User: The target is an ABM domain-containing protein from Pseudomonadota.

Target sequence: MSEAIAVIATVQARPGLEAEVEAIIRPCVIATRQESGCKLYAVHTDPGHPGRFVFIEQWASREALAAHERQAHFLAMVDAFQTRLQGPLQVQILRELI

Starting nanobody sequence: EVQLVESGGGVVQPGRSLRLSCAASGFTFSDYFMHWVRQAPGKGLEWIGWILNKEHPNYNPSLKSLVTISRDDSTNTLYLQMNSLRAEDTAIYYCARSEGASGIPEFDYWGKGTLVTVSS

In silico complex, binder last:
Amino acid sequence: MSEAIAVIATVQARPGLEAEVEAIIRPCVIATRQESGCKLYAVHTDPGHPGRFVFIEQWASREALAAHERQAHFLAMVDAFQTRLQGPLQVQILRELI
Amino acid sequence: EVQLVESGGGVVQPGRSLRLSCAASGFTFSDYFMHWVRQAPGKGLEWIGWILNKEHPNYNPSLKSLVTISRDDSTNTLYLQMNSLRAEDTAIYYCARSEGASGIPEFDYWGKGTLVTVSS
């Protein structure tokens, strides 16, 4: 059966575009938290790495994550990222050990 | 059986353009994210971009100005247009399928690749 999953995603803004990237992320977070399959969706900065945003996520299932990745708010966010990031998103899909 | 078959590779001169194709069969093509990935000699895999539908191609930011990804759902074909090719674009180019946008960890099927050699 489908099991809950965790996701760690890292986004690196281009130098000088950090505030723009944050502004793009905020509406996606608000909408994502309303998705029935979303158990956790929180975005963090790393004080030692300017412009690095780390998404810590939990989803009810792999299917819930796939549904999220088709939502208008997700697609709008990744489209807006295309001119503002240093490289592609770095994503780890994880299962709970304990 | 899911199959992805790339074509269009070959030897091209620097500055030229090349269009690669990926013929898909065995699944409902329009339901999936389709990706291009390349591997230059001696290098790791480099994700080029994905496309879910005609309106939402998404690219590796470092390659965005160099490539265009498109899909034709009526012919189950994925395309990669590459312009102003450089020697560093020499690589094996793969197409891949996924249910989600999270890149390589979500790829469930890969093509065998097509070799592009950019040589003066």

Advisor: Every structure described here, and every gain, loss or lack of effect, is a computational estimate rather than a measurement.

User: Numbering sequentially along each chain, the first trial is H56L in the binder's CDR2, where histidine rests against target L75. What happens?

Advisor: It scores below the starting sequence, which remains the working design. Leucine finds no lasting contact with the target. Although L75 is hydrophobic, the flat histidine ring may reach it better than a branched side chain does.

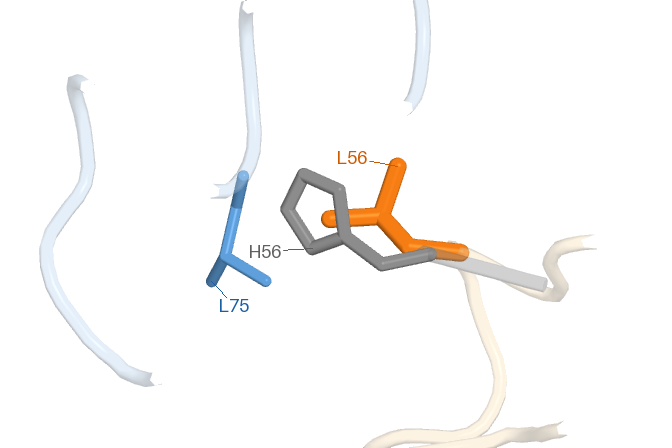
H56L beside target L75, with the old side chain in gray, the new one in orange and the target residue in blue. These views use one predicted model apiece and draw its polar contacts as dashes; the discussion ignores those that don't recur across predictions.

User: What about F33K, H56M, A101H and E106Q together? Binder F33 in CDR1 lies against target E69 and R70, and H56 against L75. In CDR3, A101 touches target F74 and hydrogen-bonds to E69 through the backbone, while E106 forms a salt bridge with target R62, touches I93 and sits near the like-charged E69.

Advisor: Predicted affinity falls steeply. The binder cannot be placed reliably, so its new contacts are unknown. Losing an aromatic ring or crowding the small alanine's site could be responsible, but the changes cannot be separated.

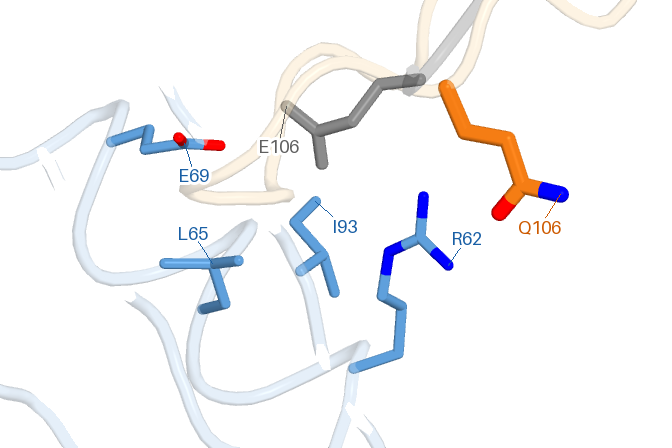
E106Q overlaid on the earlier design's pose, with target R62, L65, E69 and I93.

User: Binder D31 in CDR1 makes a backbone hydrogen bond to target R70. How does D31S fare?

Advisor: It is predicted to be neutral and is not kept. Serine makes the same bond, probably because a backbone interaction depends little on the aspartate's charge.

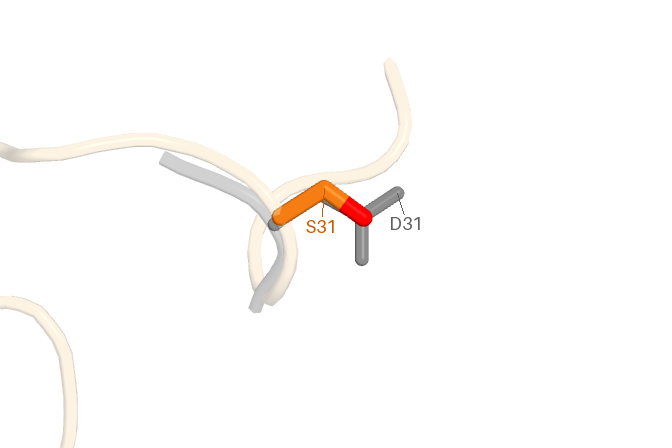
D31S, with no target residue close enough to draw.

User: Next come F33Y, S102R, P105L and E106D. In CDR3, S102 hydrogen-bonds to target E69 and touches V91, P105 has no stable partner, and E106 meets target R62 and I93. Binder F33 still lies against target E69 and R70.

Advisor: This variant ranks far lower, with no trustworthy model of the complex. Arginine may be too long for the serine's site, or the tyrosine hydroxyl may not fit at 33, but no single change can be blamed.

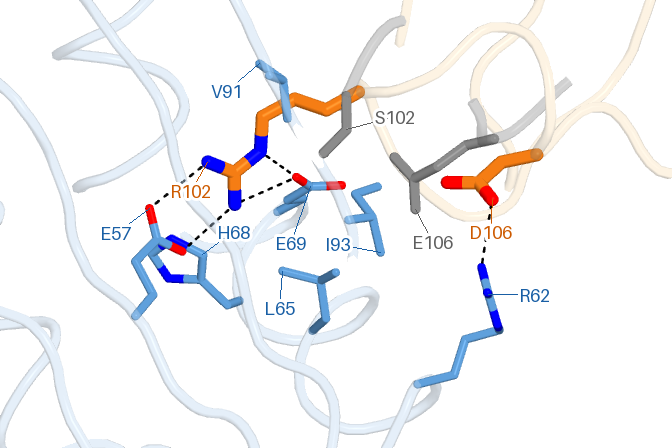
S102R and E106D among target residues including R62, L65, E69, V91 and I93.

User: And D31S and F33L with the CDR2 changes L52V and N58E? Binder D31 and F33 both contact target R70, and L52 touches target L75. Binder N58 hydrogen-bonds to the backbone of target V78 and leans on Q82.

Advisor: The set is predicted to be strongly deleterious, and its binding geometry is uncertain. Since D31S is neutral alone, suspicion falls on the other changes, which shrink hydrophobic side chains and bring a negative charge toward the target helix bearing D79.

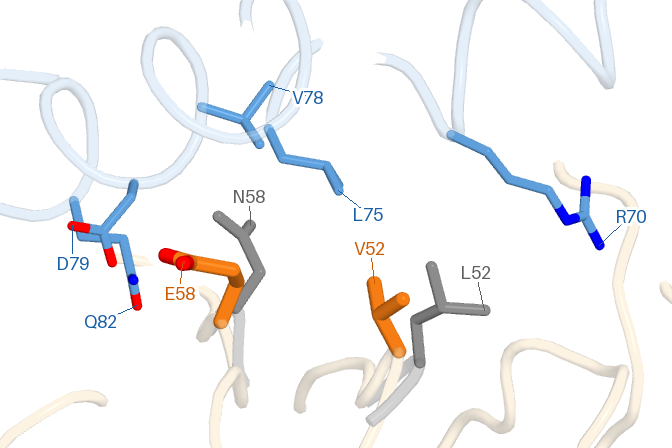
N58E and L52V superimposed on the earlier pose, with target R70, L75, V78, D79 and Q82.

User: What does F33I do alone, replacing the ring that meets target E69 and R70?

Advisor: It scores far below the working design, and no dependable pose emerges. Isoleucine is hydrophobic too, so shape is the likely issue: a flat ring offers a broad face to the carbon chains of glutamate and arginine.

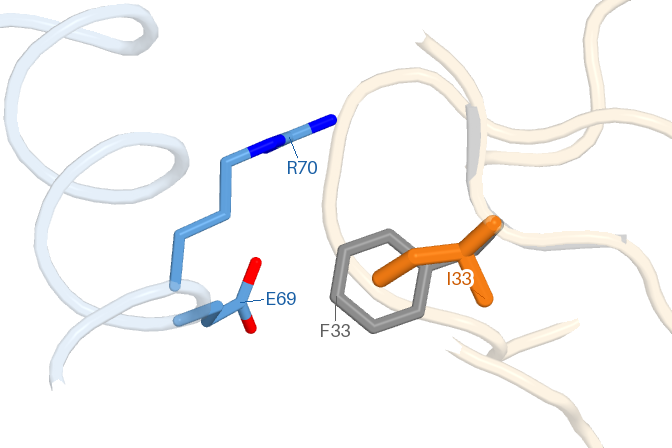
F33I placed on the earlier pose beside target E69 and R70.

User: Binder W50 in CDR2 sits against target V78. What follows from W50S?

Advisor: Predicted affinity falls sharply, and the model cannot settle on a placement. Small, polar serine presumably leaves a gap where tryptophan covers a hydrophobic part of the target helix.

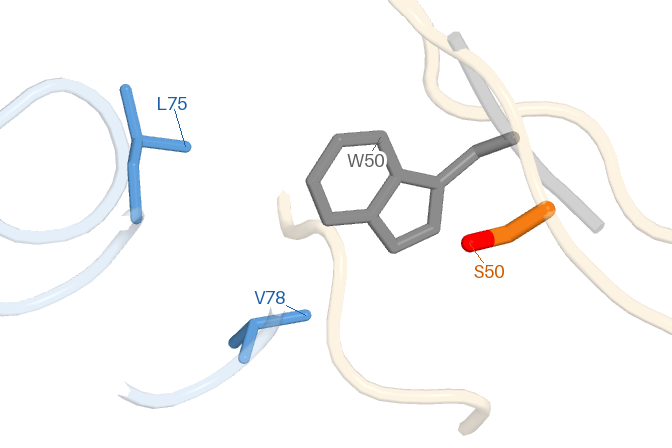
W50S with target L75 and V78.

User: Now consider D31S, L52Y, S102L and F107I. Binder D31 bonds to target R70, L52 touches L75, and S102 meets E69 and V91. F107 in CDR3 has no consistent target contact.

Advisor: The combination ranks higher and becomes the working design. Binder L102 gives up the serine's hydrogen bond and nestles among target L65, E69, F74 and V91. Binder Y52 lies against target R70, S31 keeps the backbone bond, and I107 still has no regular partner. Elsewhere, binder F33 loses target E69, and binder E106 loses its salt bridge. Leucine filling a largely hydrophobic patch is a plausible source of the gain, though the trial does not isolate it.

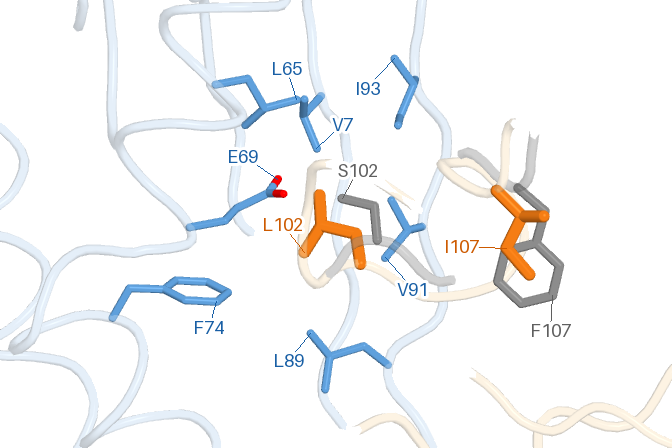
S102L and F107I with target residues including L65, E69, F74 and V91.

User: In this design, binder P105 touches V91 and I93 on a target strand. What about P105F?

Advisor: It scores about level, so proline stays. The pose shifts, and phenylalanine meets target R62, L65, A66 and E69. Binder F33 regains target E69, and binder N53 and H56 reach target L75. However, binder W47 and N60 leave target P88, and binder N58 loses its bond to target V78. The gains and losses seem to cancel.

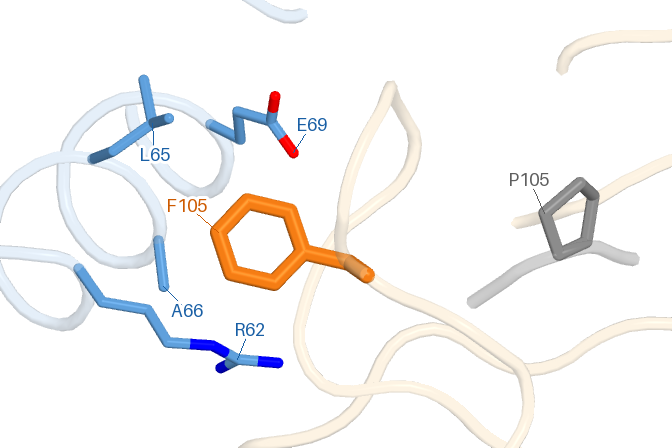
P105F with target R62, L65, A66 and E69, the old binder overlaid on the new pose.

User: How do P57A, A101P, L102Y and E106R do together? P57 in CDR2 has a backbone bond to target Q82. Binder A101 and L102 share target E69 and F74, with L102 also reaching L65 and V91, and binder E106 touches target I93 near E69.

Advisor: The variant is inferior by the score and is dropped. A57 keeps the backbone bond, while P101 loses its own but reaches target V78. Binder Y102 hydrogen-bonds to target E69 and reaches L89, and R106 lies along target V91 and I93. Binder H56 and N58 gain bonds to target D79, but contacts of binder W47 with P88, W50 with L75 and N58 with V78 disappear. Proline's lack of a backbone NH may matter at 101, though these mixed contacts do not clearly explain the result.

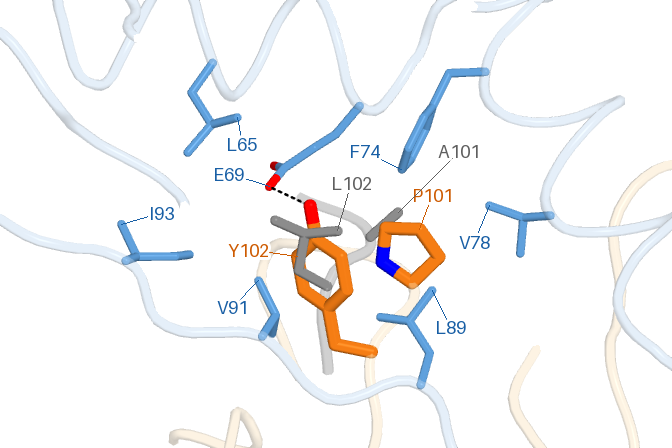
L102Y and A101P with target residues including E69, F74, V78, L89 and V91.

User: Binder F33 now touches target R70 and L75. What is the effect of F33M?

Advisor: It is predicted to be highly deleterious, leaving no credible pose to inspect. Flexible methionine apparently cannot stand in for the rigid ring any more than isoleucine can.

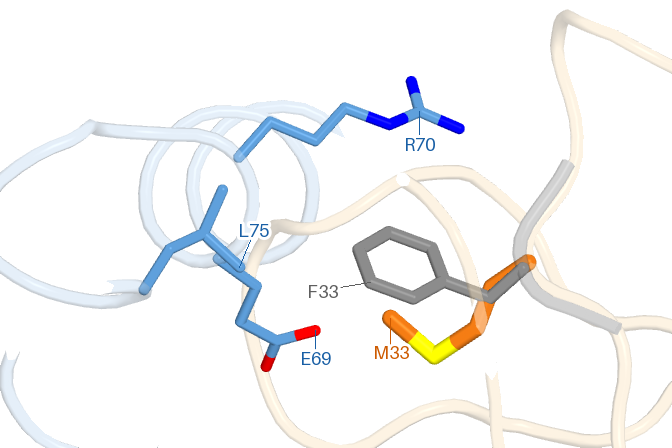
F33M mapped onto the earlier pose, with target E69, R70 and L75.

User: And E106Q alone? The binder's glutamate touches target I93 and sits close to the negative charge of target E69.

Advisor: Predicted affinity is essentially unchanged, and glutamate stays. Glutamine keeps the I93 contact and hydrogen-bonds to E69, while binder W50 loses target L75. Trading a repulsion for a hydrogen bond sounds favorable, but water may blunt both interactions here.

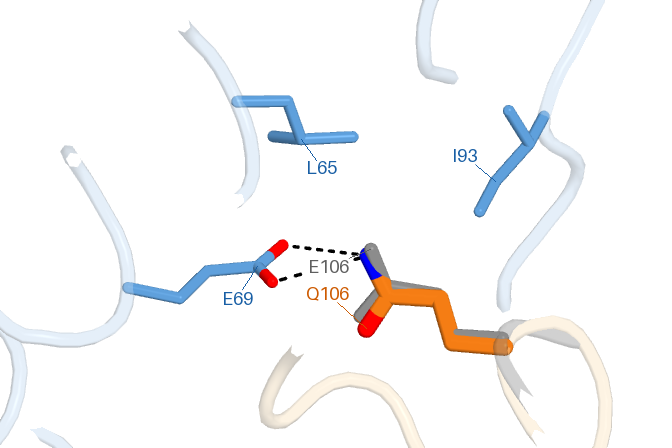
E106Q beside target L65, E69 and I93.

User: Binder Y59 in CDR2 makes a backbone hydrogen bond to target Q82. How does Y59N compare?

Advisor: It is superior by the score and joins the working design. Asparagine keeps that bond, binder E106 recovers its salt bridge with target R62, and binder W50 loses target L75. The local contact does not explain the gain, so the effect may be indirect.

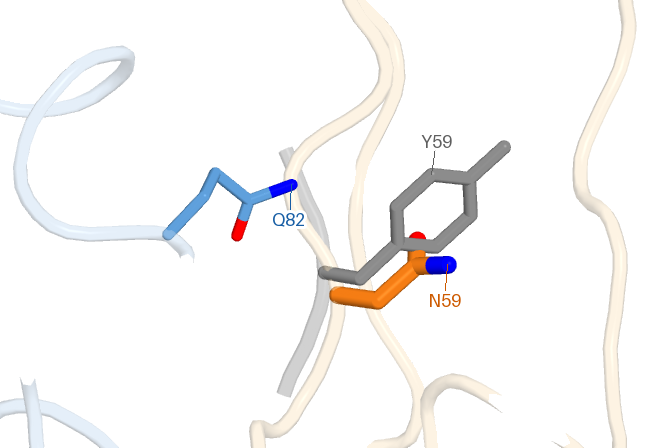
Y59N with target Q82.

User: How does F33I fare in this background, where the binder's phenylalanine lies against target R70 and L75?

Advisor: Predicted affinity falls a long way, again without a reliable pose. The same result in two backgrounds suggests that the need for the ring persists even when its neighbors change.

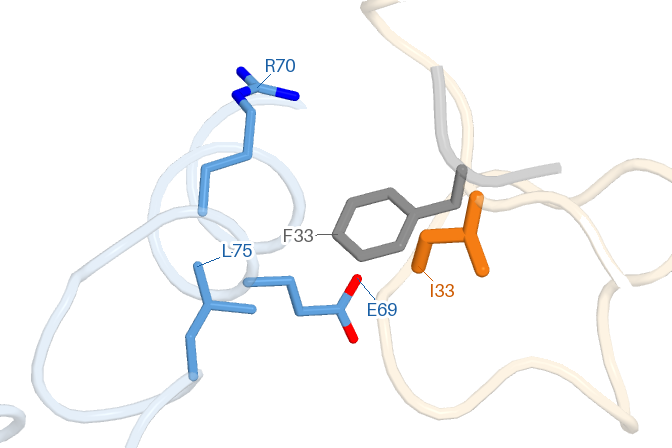
F33I with target E69, R70 and L75.

User: What about S31N, F33Y, L102S and P105L? Binder S31 bonds to target R70, F33 touches target R70 and L75, L102 meets target E69, F74 and V91, and P105 rests on target V91 and I93.

Advisor: This set ranks much lower, and its placement is too uncertain to read contacts from. Serine probably gives up the hydrophobic packing at 102. F33Y and P105L also appear together in an earlier steep loss, so either could contribute.

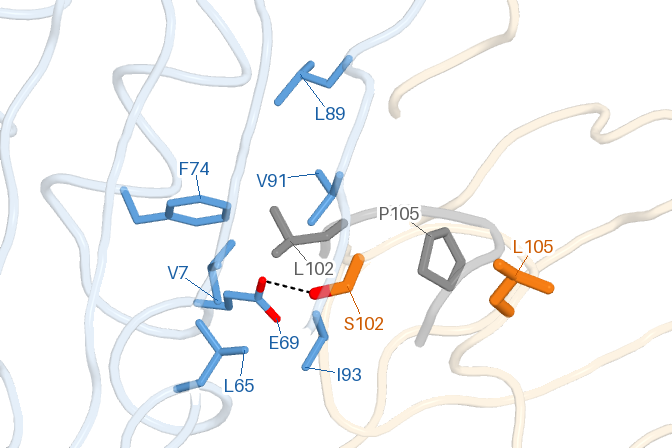
L102S and P105L with target residues including E69, F74, V91 and I93.

User: What does P57A do by itself? The binder's proline hydrogen-bonds to target Q82 through the backbone.

Advisor: It is predicted to be beneficial and enters the working design. Alanine keeps the bond, binder H56 comes to rest on target L75, and binder E106 loses its salt bridge with target R62. Releasing proline's backbone constraint may let CDR2 settle against the helix. The earlier loss in a set containing P57A therefore probably reflects its companions, though the background also differs.

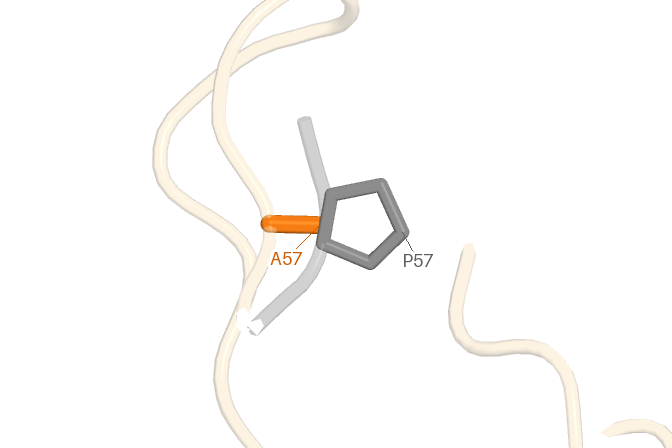
P57A, with no target residue near enough to show.

User: And S31Q, where the binder's serine has a backbone bond to target R70?

Advisor: It ranks about the same, so serine stays. Glutamine holds no persistent contact with the target, which suggests that the bond at this position contributes little.

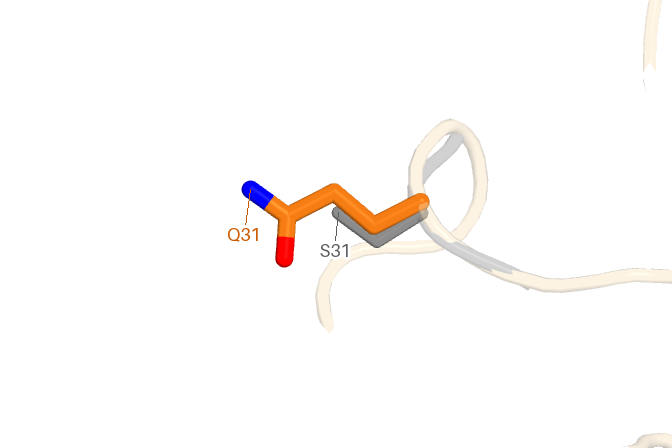
S31Q, with no target residue within drawing range.

User: Which design is best overall, and what does this target want from a binder?

Advisor: The best carries D31S, L52Y, P57A, Y59N, S102L and F107I. It ranks far above the start, and its interface is predicted with confidence.

Final sequence: EVQLVESGGGVVQPGRSLRLSCAASGFTFSSYFMHWVRQAPGKGLEWIGWIYNKEHANNNPSLKSLVTISRDDSTNTLYLQMNSLRAEDTAIYYCARSEGALGIPEIDYWGKGTLVTVSS

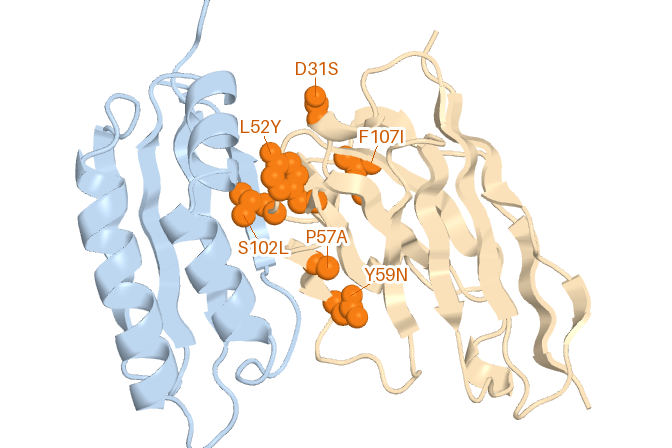
The whole final complex, with the target in pale blue, the binder in pale orange and the side chains that differ from the start as orange spheres.

The predictions favor aromatic side chains against the target's helical surface. The clearest cases are binder F33 on target R70 and L75, and binder W50 on target V78. Binder Y52 also covers target R70 and L75, while H56, preferred to leucine, touches target L75 and hydrogen-bonds to D79. Nearby, binder N58 bonds to the backbone of target V78, and framework residues W47, N60 and P61 meet the target loop at P88. Alanine at binder 57 and asparagine at 59 each help, possibly by adjusting CDR2.

In CDR3, the favored design keeps small A101 with its backbone bond to target E69, sets hydrophobic L102 against target F74 and V91, and rests P105 on target V91 and I93. Support for the choices at 101 and 102 comes only from combined changes. Binder position 31 accepts several polar residues, P105F and E106Q are tolerated, and the salt bridge to target R62 appears dispensable.

The predictions argue most strongly against shrinking W50 to serine or replacing F33: every variant lacking that phenylalanine scores far lower, even when the substitute is hydrophobic.